The target was a response regulator from Chitinophagaceae.

Target sequence: MNPTKIYYVEDDRDDAELLTDAFAGVGYGITVFPNPVELFHALHADEFLPTLIILDINLPVMDGIEALHLLKVEPKFKRIPVALLSTTPASATGKVDERQLVFLKPTEYHEYEKIVTRLLSLSESEQPM

Starting antibody Fv, with heavy (HC) and light (LC) chains each numbered sequentially: VH: QVQLLESGAELARPGASVKLSCKASGYDIKDYSTQWVRQRPGQGLEWIGAINLVTDKTRYSQKFKGKATLTADTSSSTASMQLSSLASEDSAVYYCAREDYYPAYWGQGTSVTVSS VL: DIQMTQSPSSLSASLGGKVTITCKANQDIRNILAWYQHKPGKGPRLLIYYANSLQSGISSRFSGSGSGRDYSFSISNLEPEDAATYYCLQQYSYPLTFGGGTKLEIK

Here is the predicted structure of the unmutated complex.
Amino acid sequence: MNPTKIYYVEDDRDDAELLTDAFAGVGYGITVFPNPVELFHALHADEFLPTLIILDINLPVMDGIEALHLLKVEPKFKRIPVALLSTTPASATGKVDERQLVFLKPTEYHEYEKIVTRLLSLSESEQPM
Amino acid sequence: QVQLLESGAELARPGASVKLSCKASGYDIKDYSTQWVRQRPGQGLEWIGAINLVTDKTRYSQKFKGKATLTADTSSSTASMQLSSLASEDSAVYYCAREDYYPAYWGQGTSVTVSS
Amino acid sequence: DIQMTQSPSSLSASLGGKVTITCKANQDIRNILAWYQHKPGKGPRLLIYYANSLQSGISSRFSGSGSGRDYSFSISNLEPEDAATYYCLQQYSYPLTFGGGTKLEIK
């Protein structure tokens, strides 16, 4: 059983704190990167890969959909579960596989609590089949 | 093996247009952003713009808006840049590059000469 | 736009020596900076990414350092093949911007 290790890419400090606080409320720490370049740097340096990557779609230069695609084409990273956060459902629809989990980014803290439970499920159920 | 092969040298008159091509092999151009950069004689490198087929985004340096038009054809694995209303200052070597998270793979360059 | 000020614009050095080139950004770019080697007739070659990470297949004679707005690039144990023009590139925000370049000559 791999220990839970969660990476989150988010350039907005307030949004990063909201999700971090929500995970902390259920006893989990997450590592936040402000952009995908810092994420990829960490992934290439890691001895043990994360069990979940969470990507905000709206990121500077390389957005979250582009970062997801790069993760999927690289054999070393393609098996890592990924969840997208979107400010609208339409911004992700039609540009990603329909099986890709996309969460609407909440405006209220208690909505973050709901998505944290689902996100932890993804991190713990990373089994091939 | 990842390779980018750029089209041959261009000689053009002022006011004409040219279309430069960048043929990718060893990867699918849908999966990566393609960057365009130029170097004028005696000058440094300048970023022109990028086309990203993953997100359907095309971006231009302000200097090149209206001058350059970036397109790509996935069936031929080719990215293209059209330069319009050519002037002598458009004489340069033009490069394409594939971006992973930095431009890592580069074409050999296409020389464009605009003669009066 | 982020401006990259690269120094020096040119330099000469002896075989076996060491050179250092700098780039200064006009704002924090969070190490999202790469260094390129450019020789006539060839495309640019990525040497260093993320300020200090060596690209695969590149000699460890090349190194990068710095943070925030101030970045440095060094070549140790200079070889004849190191004669080239070197550029920094920031990719922190659009438009992407290069430094002005440094032409290195080997005596």
């Amino acid at each position: 059983m791999n220990p839970t290790k969660i990476y989150y890419v988010e350039d907005d400090r307030d949004d990063a704190e909201l999700l971090t606080d929500a995970f902390a409320g259920v006893g989990y720490g997450i590592t936040v990167f402000p952009n995908p370049v810092e994420l990829f740097h960490a992934l290439h340096a890691d001895e043990f890969l994360p069990t979940l990557i969470i990507l905000d779609i709206n990121l500077p230069v390389m957005d979250g959909i582009e970062a997801l695609h790069l993760l999927k084409v690289e054999p070393k990273f393609k098996r890592i579960p990924v969840a997208l956060l979107s400010t609208t459902p339409a911004s992700a629809t039609g540009k990603v596989d329909e099986r890709q989990l996309v969460f609407l980014k909440p405006t209220e803290y208690h909505e973050y609590e709901k998505i944290v439970t689902r996100l932890l499920s993804l991190s713990e159920s990373e089994q091939p089949m | 093996q990842v390779q980018l092969l750029e089209s041959g040298a261009e000689l053009a008159r002022p006011g004409a247009s040219v279309k430069l091509s960048c043929k990718a092999s060893g990867y699918d151009i849908k999966d990566y952003s393609t960057q365009w950069v130029r170097q004028r004689p005696g000058q440094g490198l300048e970023w022109i713009g990028a086309i990203n087929l993953v997100t359907d985004k095309t971006r231009y340096s302000q200097k090149f808006k209206g001058k350059a038009t970036l397109t790509a054809d996935t069936s031929s694995s080719t990215a293209s840049m059209q330069l319009s209303s050519l002037a002598s200052e458009d004489s340069a070597v033009y490069y394409c590059a594939r971006e992973d998270y930095y431009p890592a793979y580069w074409g050999q360059g296409t020389s464009v000469t605009v003669s009066s | 736009d982020i401006q990259m000020t690269q120094s020096p614009s040119s330099l000469s050095a002896s075989l076996g020596g060491k050179v250092t080139i700098t780039c200064k950004a006009n704002q924090d770019i969070r190490n999202i900076l790469a260094w390129y080697q450019h020789k006539p007739g060839k495309g640019p070659r990525l040497l260093i990414y993320y300020a200090n990470s060596l690209q695969s297949g590149i000699s460890s004679r090349f190194s990068g350092s710095g943070s925030g707005r101030d970045y440095s690039f060094s070549i140790s144990n200079l070889e004849p093949e190191d004669a080239a023009t070197y550029y920094c590139l920031q990719q922190y925000s659009y438009p992407l911007t290069f430094g002005g370049g440094t032409k290195l000559e080997i005596k």

Every structure, gain, loss and neutral effect described here was computed, not measured.

Candidate 1 changed HC threonine 55 to isoleucine and LC tyrosine 94 to leucine. My read of the prediction was probably no real difference in affinity. HC Ile55 lay against target Ile65 and Glu66, as threonine had. LC Leu94 still touched target Val61 but lacked tyrosine's hydrogen bond to its backbone. A new salt bridge from HC Arg59 to target Glu66 may have compensated. The starting design remained the running best.

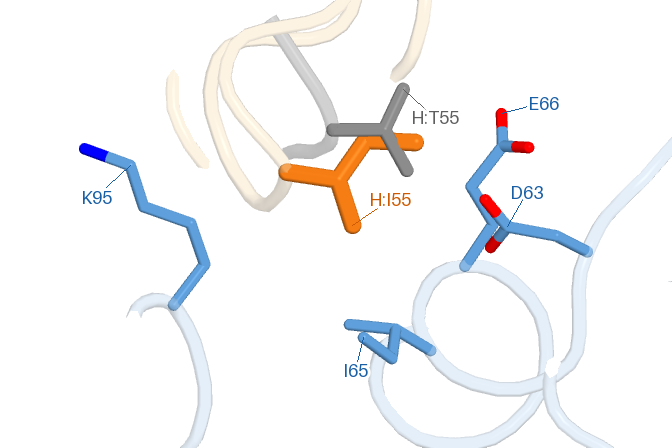
HC threonine 55 to isoleucine beside target Asp63, Ile65, Glu66 and Lys95, with the old side chain gray, the new orange and the target blue. These views use one predicted model apiece and draw its polar contacts as dashes; the text counts only contacts that most of the models share.

Candidate 2 combined HC serine 33 to threonine, threonine 55 to methionine and lysine 57 to leucine with LC serine 53 to tyrosine. On this prediction, the edits would make binding weaker. HC Lys57 had formed a salt bridge with target Asp63, which uncharged leucine could not replace, and LC Ser53 had hydrogen-bonded to target His41. Either loss might have mattered, but the new complex was too uncertain to tell.

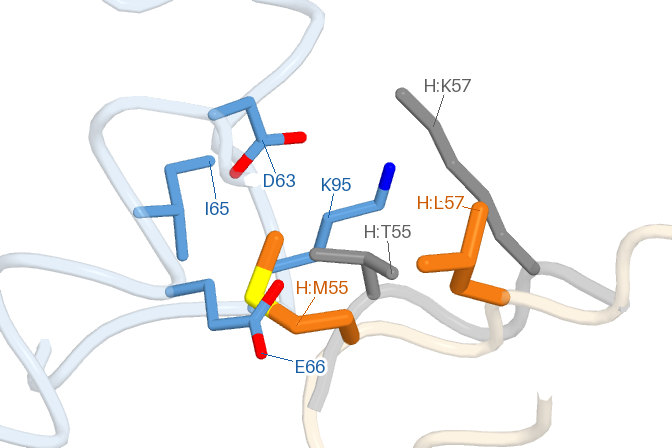
HC threonine 55 to methionine and lysine 57 to leucine, with target Asp63, Ile65, Glu66 and Lys95.

Candidate 3, HC threonine 55 to phenylalanine with LC isoleucine 32 to tyrosine, was a large predicted loss for binding. HC Thr55 had rested on target Ile65 and Glu66, and LC Ile32 on target Asn35 and Val37. The rings may have been too bulky, though no reliable structure emerged to show it.

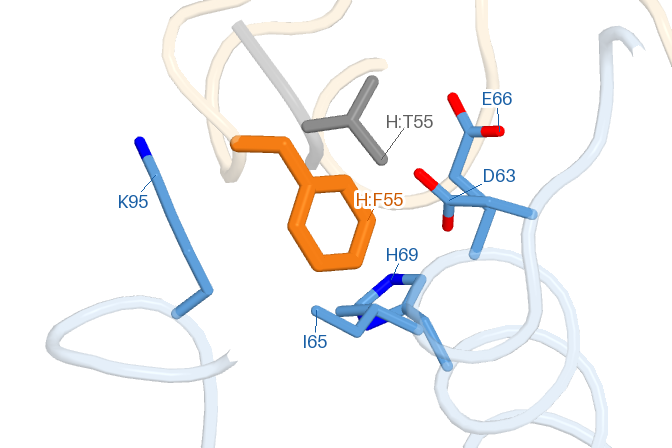
HC threonine 55 to phenylalanine, with target Asp63, Ile65, Glu66, His69 and Lys95.

Candidate 4 changed HC tyrosine 32 to arginine and serine 33 to valine. I read the prediction as a probable large loss in affinity. HC Tyr32 had covered target Leu70 and Val73, a nonpolar patch likely to suit a ring better than a charge, while HC Ser33 had only grazed target Glu66. The new contacts could not be established.

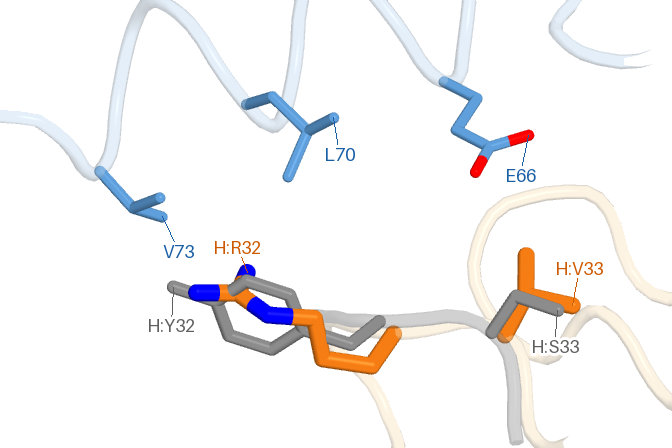
HC tyrosine 32 to arginine and serine 33 to valine, with target Glu66, Leu70 and Val73.

Candidate 5 paired HC tyrosine 102 to valine with LC tyrosine 50 to glutamine. As modelled, this would make binding much weaker. HC Tyr102 had leaned on target Val37, and LC Tyr50 had met target His41 and hydrogen-bonded to target Glu38. Removing both rings plausibly stripped contact from that helix, and the Fv could no longer be placed with confidence.

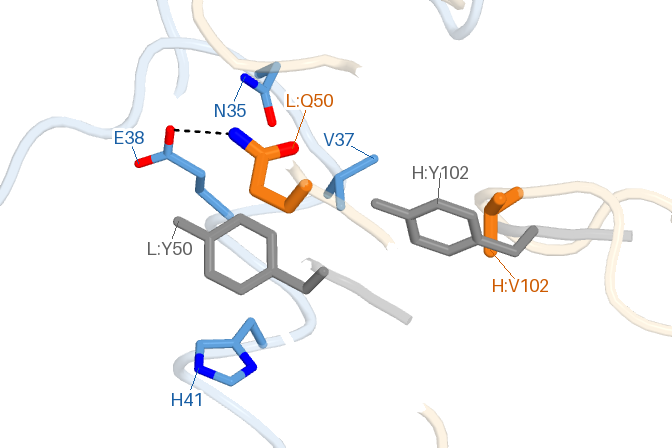
LC tyrosine 50 to glutamine and HC tyrosine 102 to valine, with target Asn35, Val37, Glu38 and His41.

Candidate 6 carried HC valine 54 to methionine plus LC arginine 30 to tryptophan, glutamine 91 to tyrosine and serine 93 to valine. The set was a large computed loss for binding. HC Val54 had contacted target Ile65 and His69, while LC Gln91 and Ser93 had merely brushed target Val61. Tryptophan could not reproduce the salt bridge from LC Arg30 to target Glu38, a possible cause that the uncertain structure left unconfirmed.

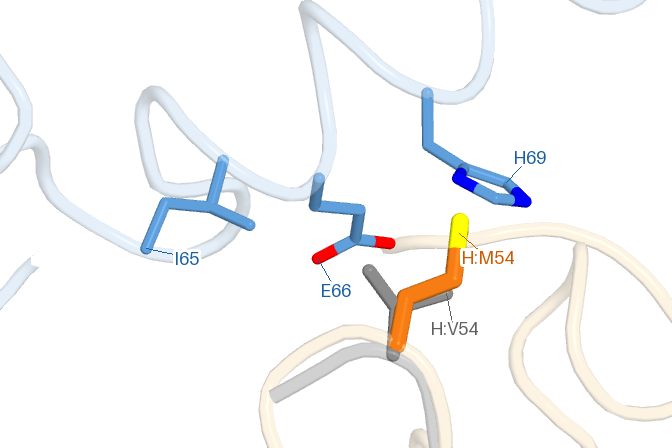
HC valine 54 to methionine, overlaid on the earlier design's pose, with target Ile65, Glu66 and His69.

Candidate 7 changed HC threonine 55 to tyrosine and tyrosine 102 to valine, along with LC arginine 30 to methionine and isoleucine 32 to valine. My read was a steep drop in predicted affinity. No dependable arrangement emerged. The edits removed a charge facing target Glu38 and shrank two side chains that had touched target Val37, which may have loosened that side of the interface.

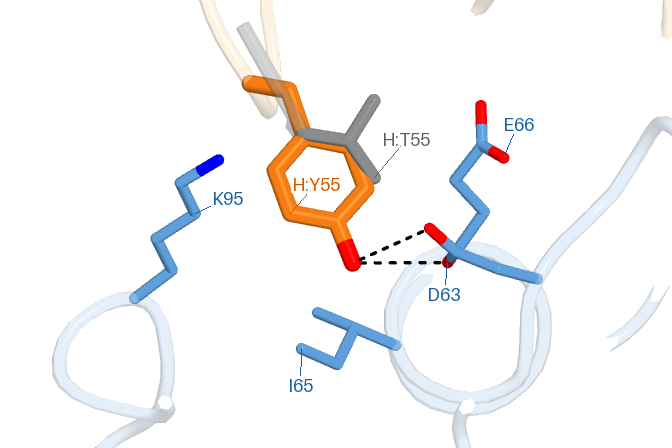
HC threonine 55 to tyrosine, with target Asp63, Ile65, Glu66 and Lys95.

Candidate 8 combined HC aspartate 100 to tyrosine and tyrosine 101 to arginine with LC serine 53 to asparagine and tyrosine 92 to phenylalanine. By this estimate, binding would be far weaker. HC Asp100 and LC Tyr92 had hardly reached the target, and LC Ser53 had bonded to target His41. HC Tyr101 had lain against target Phe40 and His44, hydrogen-bonding to the latter. I suspected the loss of that aromatic fit, but the new geometry was unresolved.

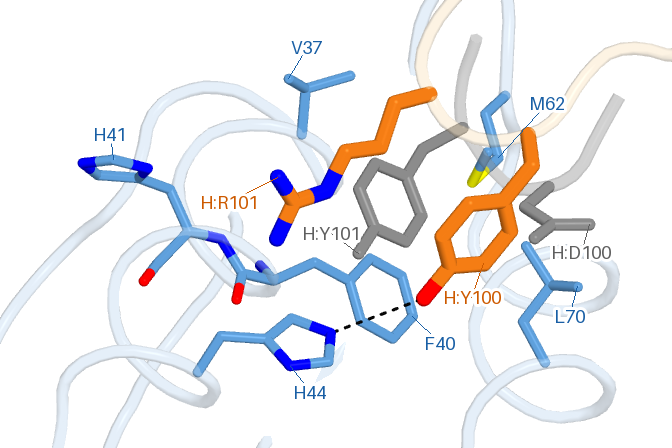
HC tyrosine 101 to arginine and aspartate 100 to tyrosine, with target Val37, Phe40, His41, His44, Met62 and Leu70.

Candidate 9, HC valine 54 to proline with LC serine 93 to leucine, was a large modelled loss for binding. Proline restricts the backbone and might have bent the loop facing target Ile65 and His69, while leucine added bulk near target Val61. There was no trustworthy complex in which to check either idea.

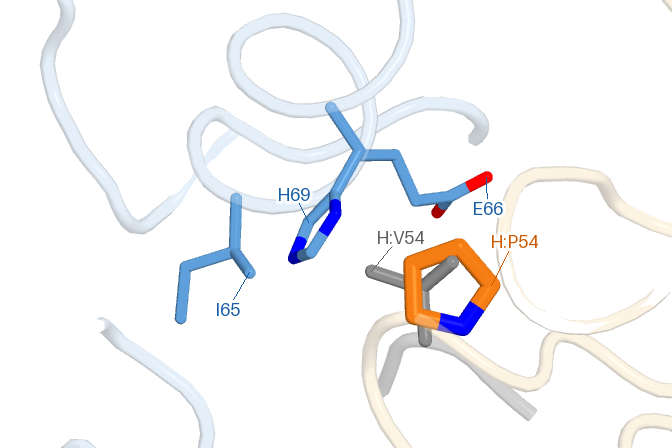
HC valine 54 to proline, with target Ile65, Glu66 and His69.

Candidate 10 changed HC tyrosine 32 to glutamine and tyrosine 102 to phenylalanine. I took the prediction to mean a probable large loss in affinity. Polar glutamine seemed a poor cover for target Leu70 and Val73, although the hydroxyl removed from HC Tyr102 could also have mattered. The Fv's placement was unclear, and the starting design was still the running best.

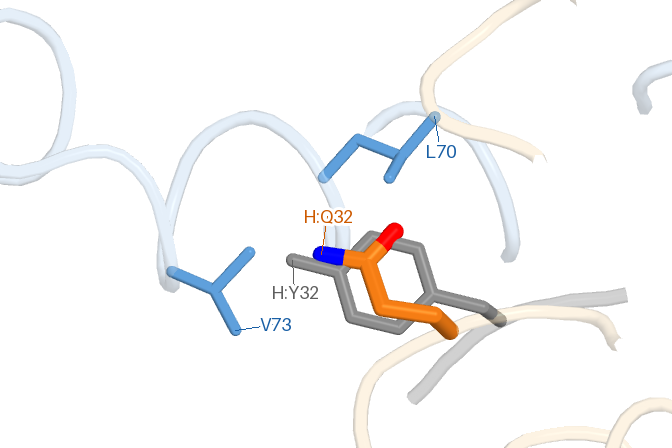
HC tyrosine 32 to glutamine, with target Leu70 and Val73.

Candidate 11 paired HC tyrosine 32 to tryptophan with LC tyrosine 94 to leucine. On this prediction, the pair would make binding much stronger. HC Trp32 rested on target Leu70 but no longer on Val73, and LC Leu94 touched target Val61 without the old hydrogen bond. HC Arg59 now bonded to that backbone and formed a salt bridge with target Glu66, whose hydrogen bond passed from HC Asn52 to HC Thr55. HC Asp31 lost contact with target Val73, and LC Ser53 its bond to target His41.

The HC Arg59 salt bridge had appeared in both candidates with LC Leu94, suggesting that leucine made room for it. Candidate 1 had been neutral, so tryptophan's broad nonpolar face may have helped, but neither edit was tested alone. Both were carried forward in the new running best.

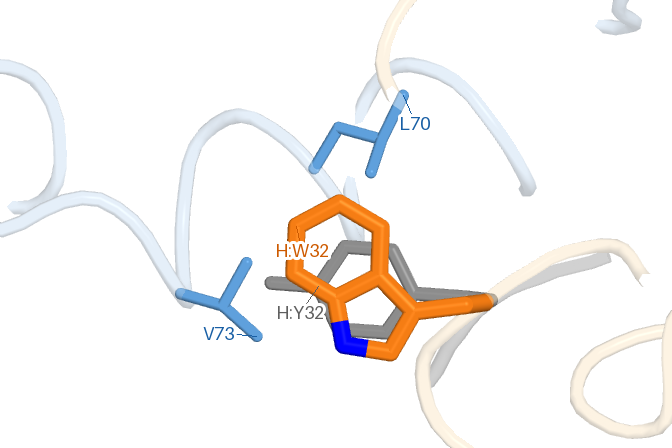
HC tyrosine 32 to tryptophan, with target Leu70 and Val73.

Candidate 12 changed HC valine 54 to leucine, threonine 55 to isoleucine and tyrosine 102 to phenylalanine, and returned LC leucine 94 to tyrosine. This was a large predicted loss for binding. Isoleucine could not keep HC Thr55's new hydrogen bond to target Glu66, and the restored tyrosine may have displaced HC Arg59. The other edits altered side chains touching target His69 and Val37, and the structure was too doubtful to separate the causes.

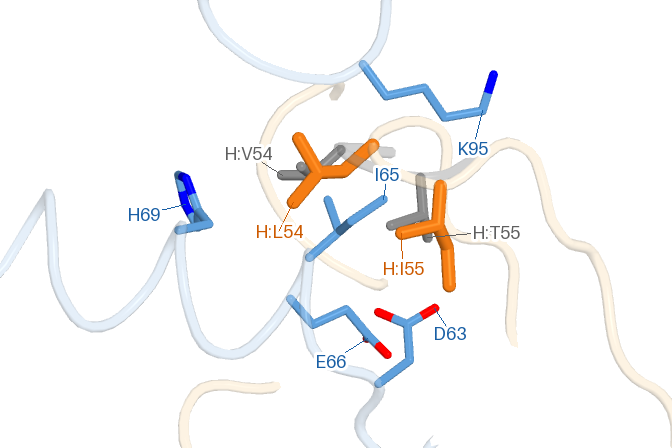
HC threonine 55 to isoleucine and valine 54 to leucine, with target Asp63, Ile65, Glu66, His69 and Lys95.

Candidate 13 joined HC lysine 57 to arginine with LC tyrosine 92 to glutamate. My read of the computation was probably a large loss in affinity. Arginine kept the charge that had paired with target Asp63, and LC Tyr92 had only skimmed target Asn35 and Val61. The old contacts did not explain the result, and no new ones could be assigned.

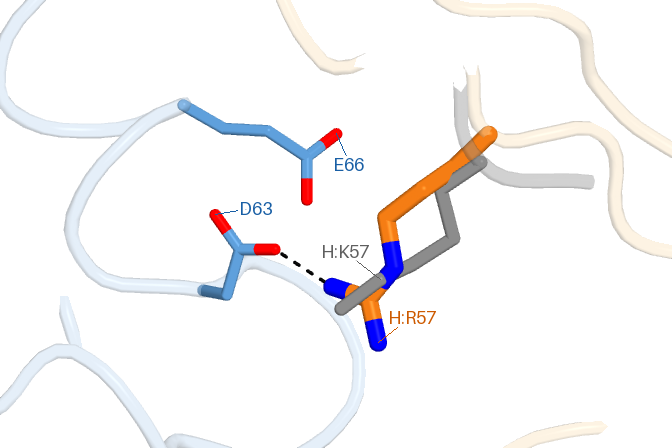
HC lysine 57 to arginine, with target Asp63 and Glu66.

Candidate 14 changed HC aspartate 31 to glutamate, asparagine 52 to serine, threonine 55 to alanine and aspartate 56 to glycine. As modelled, these edits would make binding stronger. HC Glu31 gave up aspartate's hydrogen bond to target His69 and just grazed target Val73. HC Ser52 hydrogen-bonded to target Glu66, which asparagine had only touched, while HC Ala55 kept contact with that glutamate without threonine's bond. HC Val54 now reached it too, and HC position 56 made no steady contact before or after. Smaller side chains may have let the loop settle around target Glu66, though no edit could be credited alone. All four were kept.

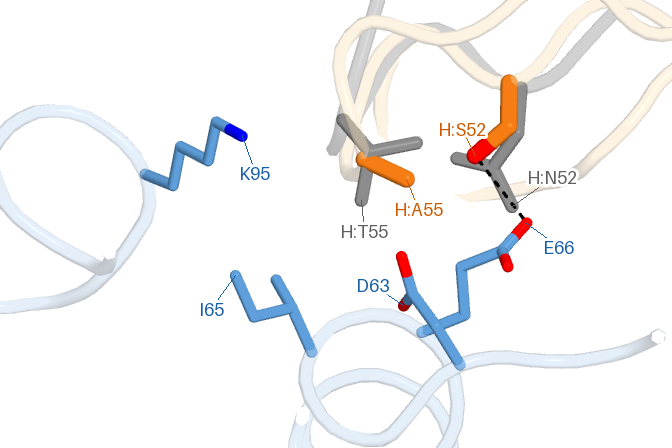
HC threonine 55 to alanine and asparagine 52 to serine, with target Asp63, Ile65, Glu66 and Lys95.

Candidate 14 was the best overall, predicted to bind far better than the start, with moderate confidence in its interface. It carried HC Glu31, Trp32, Ser52, Ala55 and Gly56, and LC Leu94.

Final sequence: VH: QVQLLESGAELARPGASVKLSCKASGYDIKEWSTQWVRQRPGQGLEWIGAISLVAGKTRYSQKFKGKATLTADTSSSTASMQLSSLASEDSAVYYCAREDYYPAYWGQGTSVTVSS VL: DIQMTQSPSSLSASLGGKVTITCKANQDIRNILAWYQHKPGKGPRLLIYYANSLQSGISSRFSGSGSGRDYSFSISNLEPEDAATYYCLQQYSLPLTFGGGTKLEIK

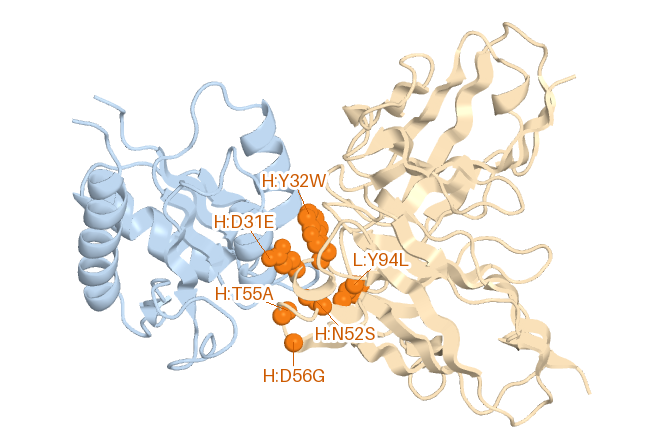
The whole final complex, with the target pale blue, the binder pale orange and side chains that differ from the start as orange spheres.

The predictions favored aromatic cover for the target's helices: HC Trp32 on target Leu70 and Val73, HC Tyr101 on target Phe40 and His44, and HC Tyr102 and LC Tyr50 around target Val37. Aliphatic side chains filled in, with HC Val54 at target Ile65 and His69, LC Ile32 at target Val37, and LC Leu94 at target Val61. Positive charges at LC Arg30, HC Lys57 and HC Arg59 met target Glu38, Asp63 and Glu66, respectively, and small residues at HC 52 and 55, one offering a hydroxyl, also suited target Glu66.

They disfavored candidates that put arginine or glutamine at HC 32, proline at HC 54 or a ring at HC 55, removed salt-bridging charges, or replaced the tyrosines at HC 101, HC 102 or LC 50. Since every candidate combined edits, these preferences for single positions remained inferences.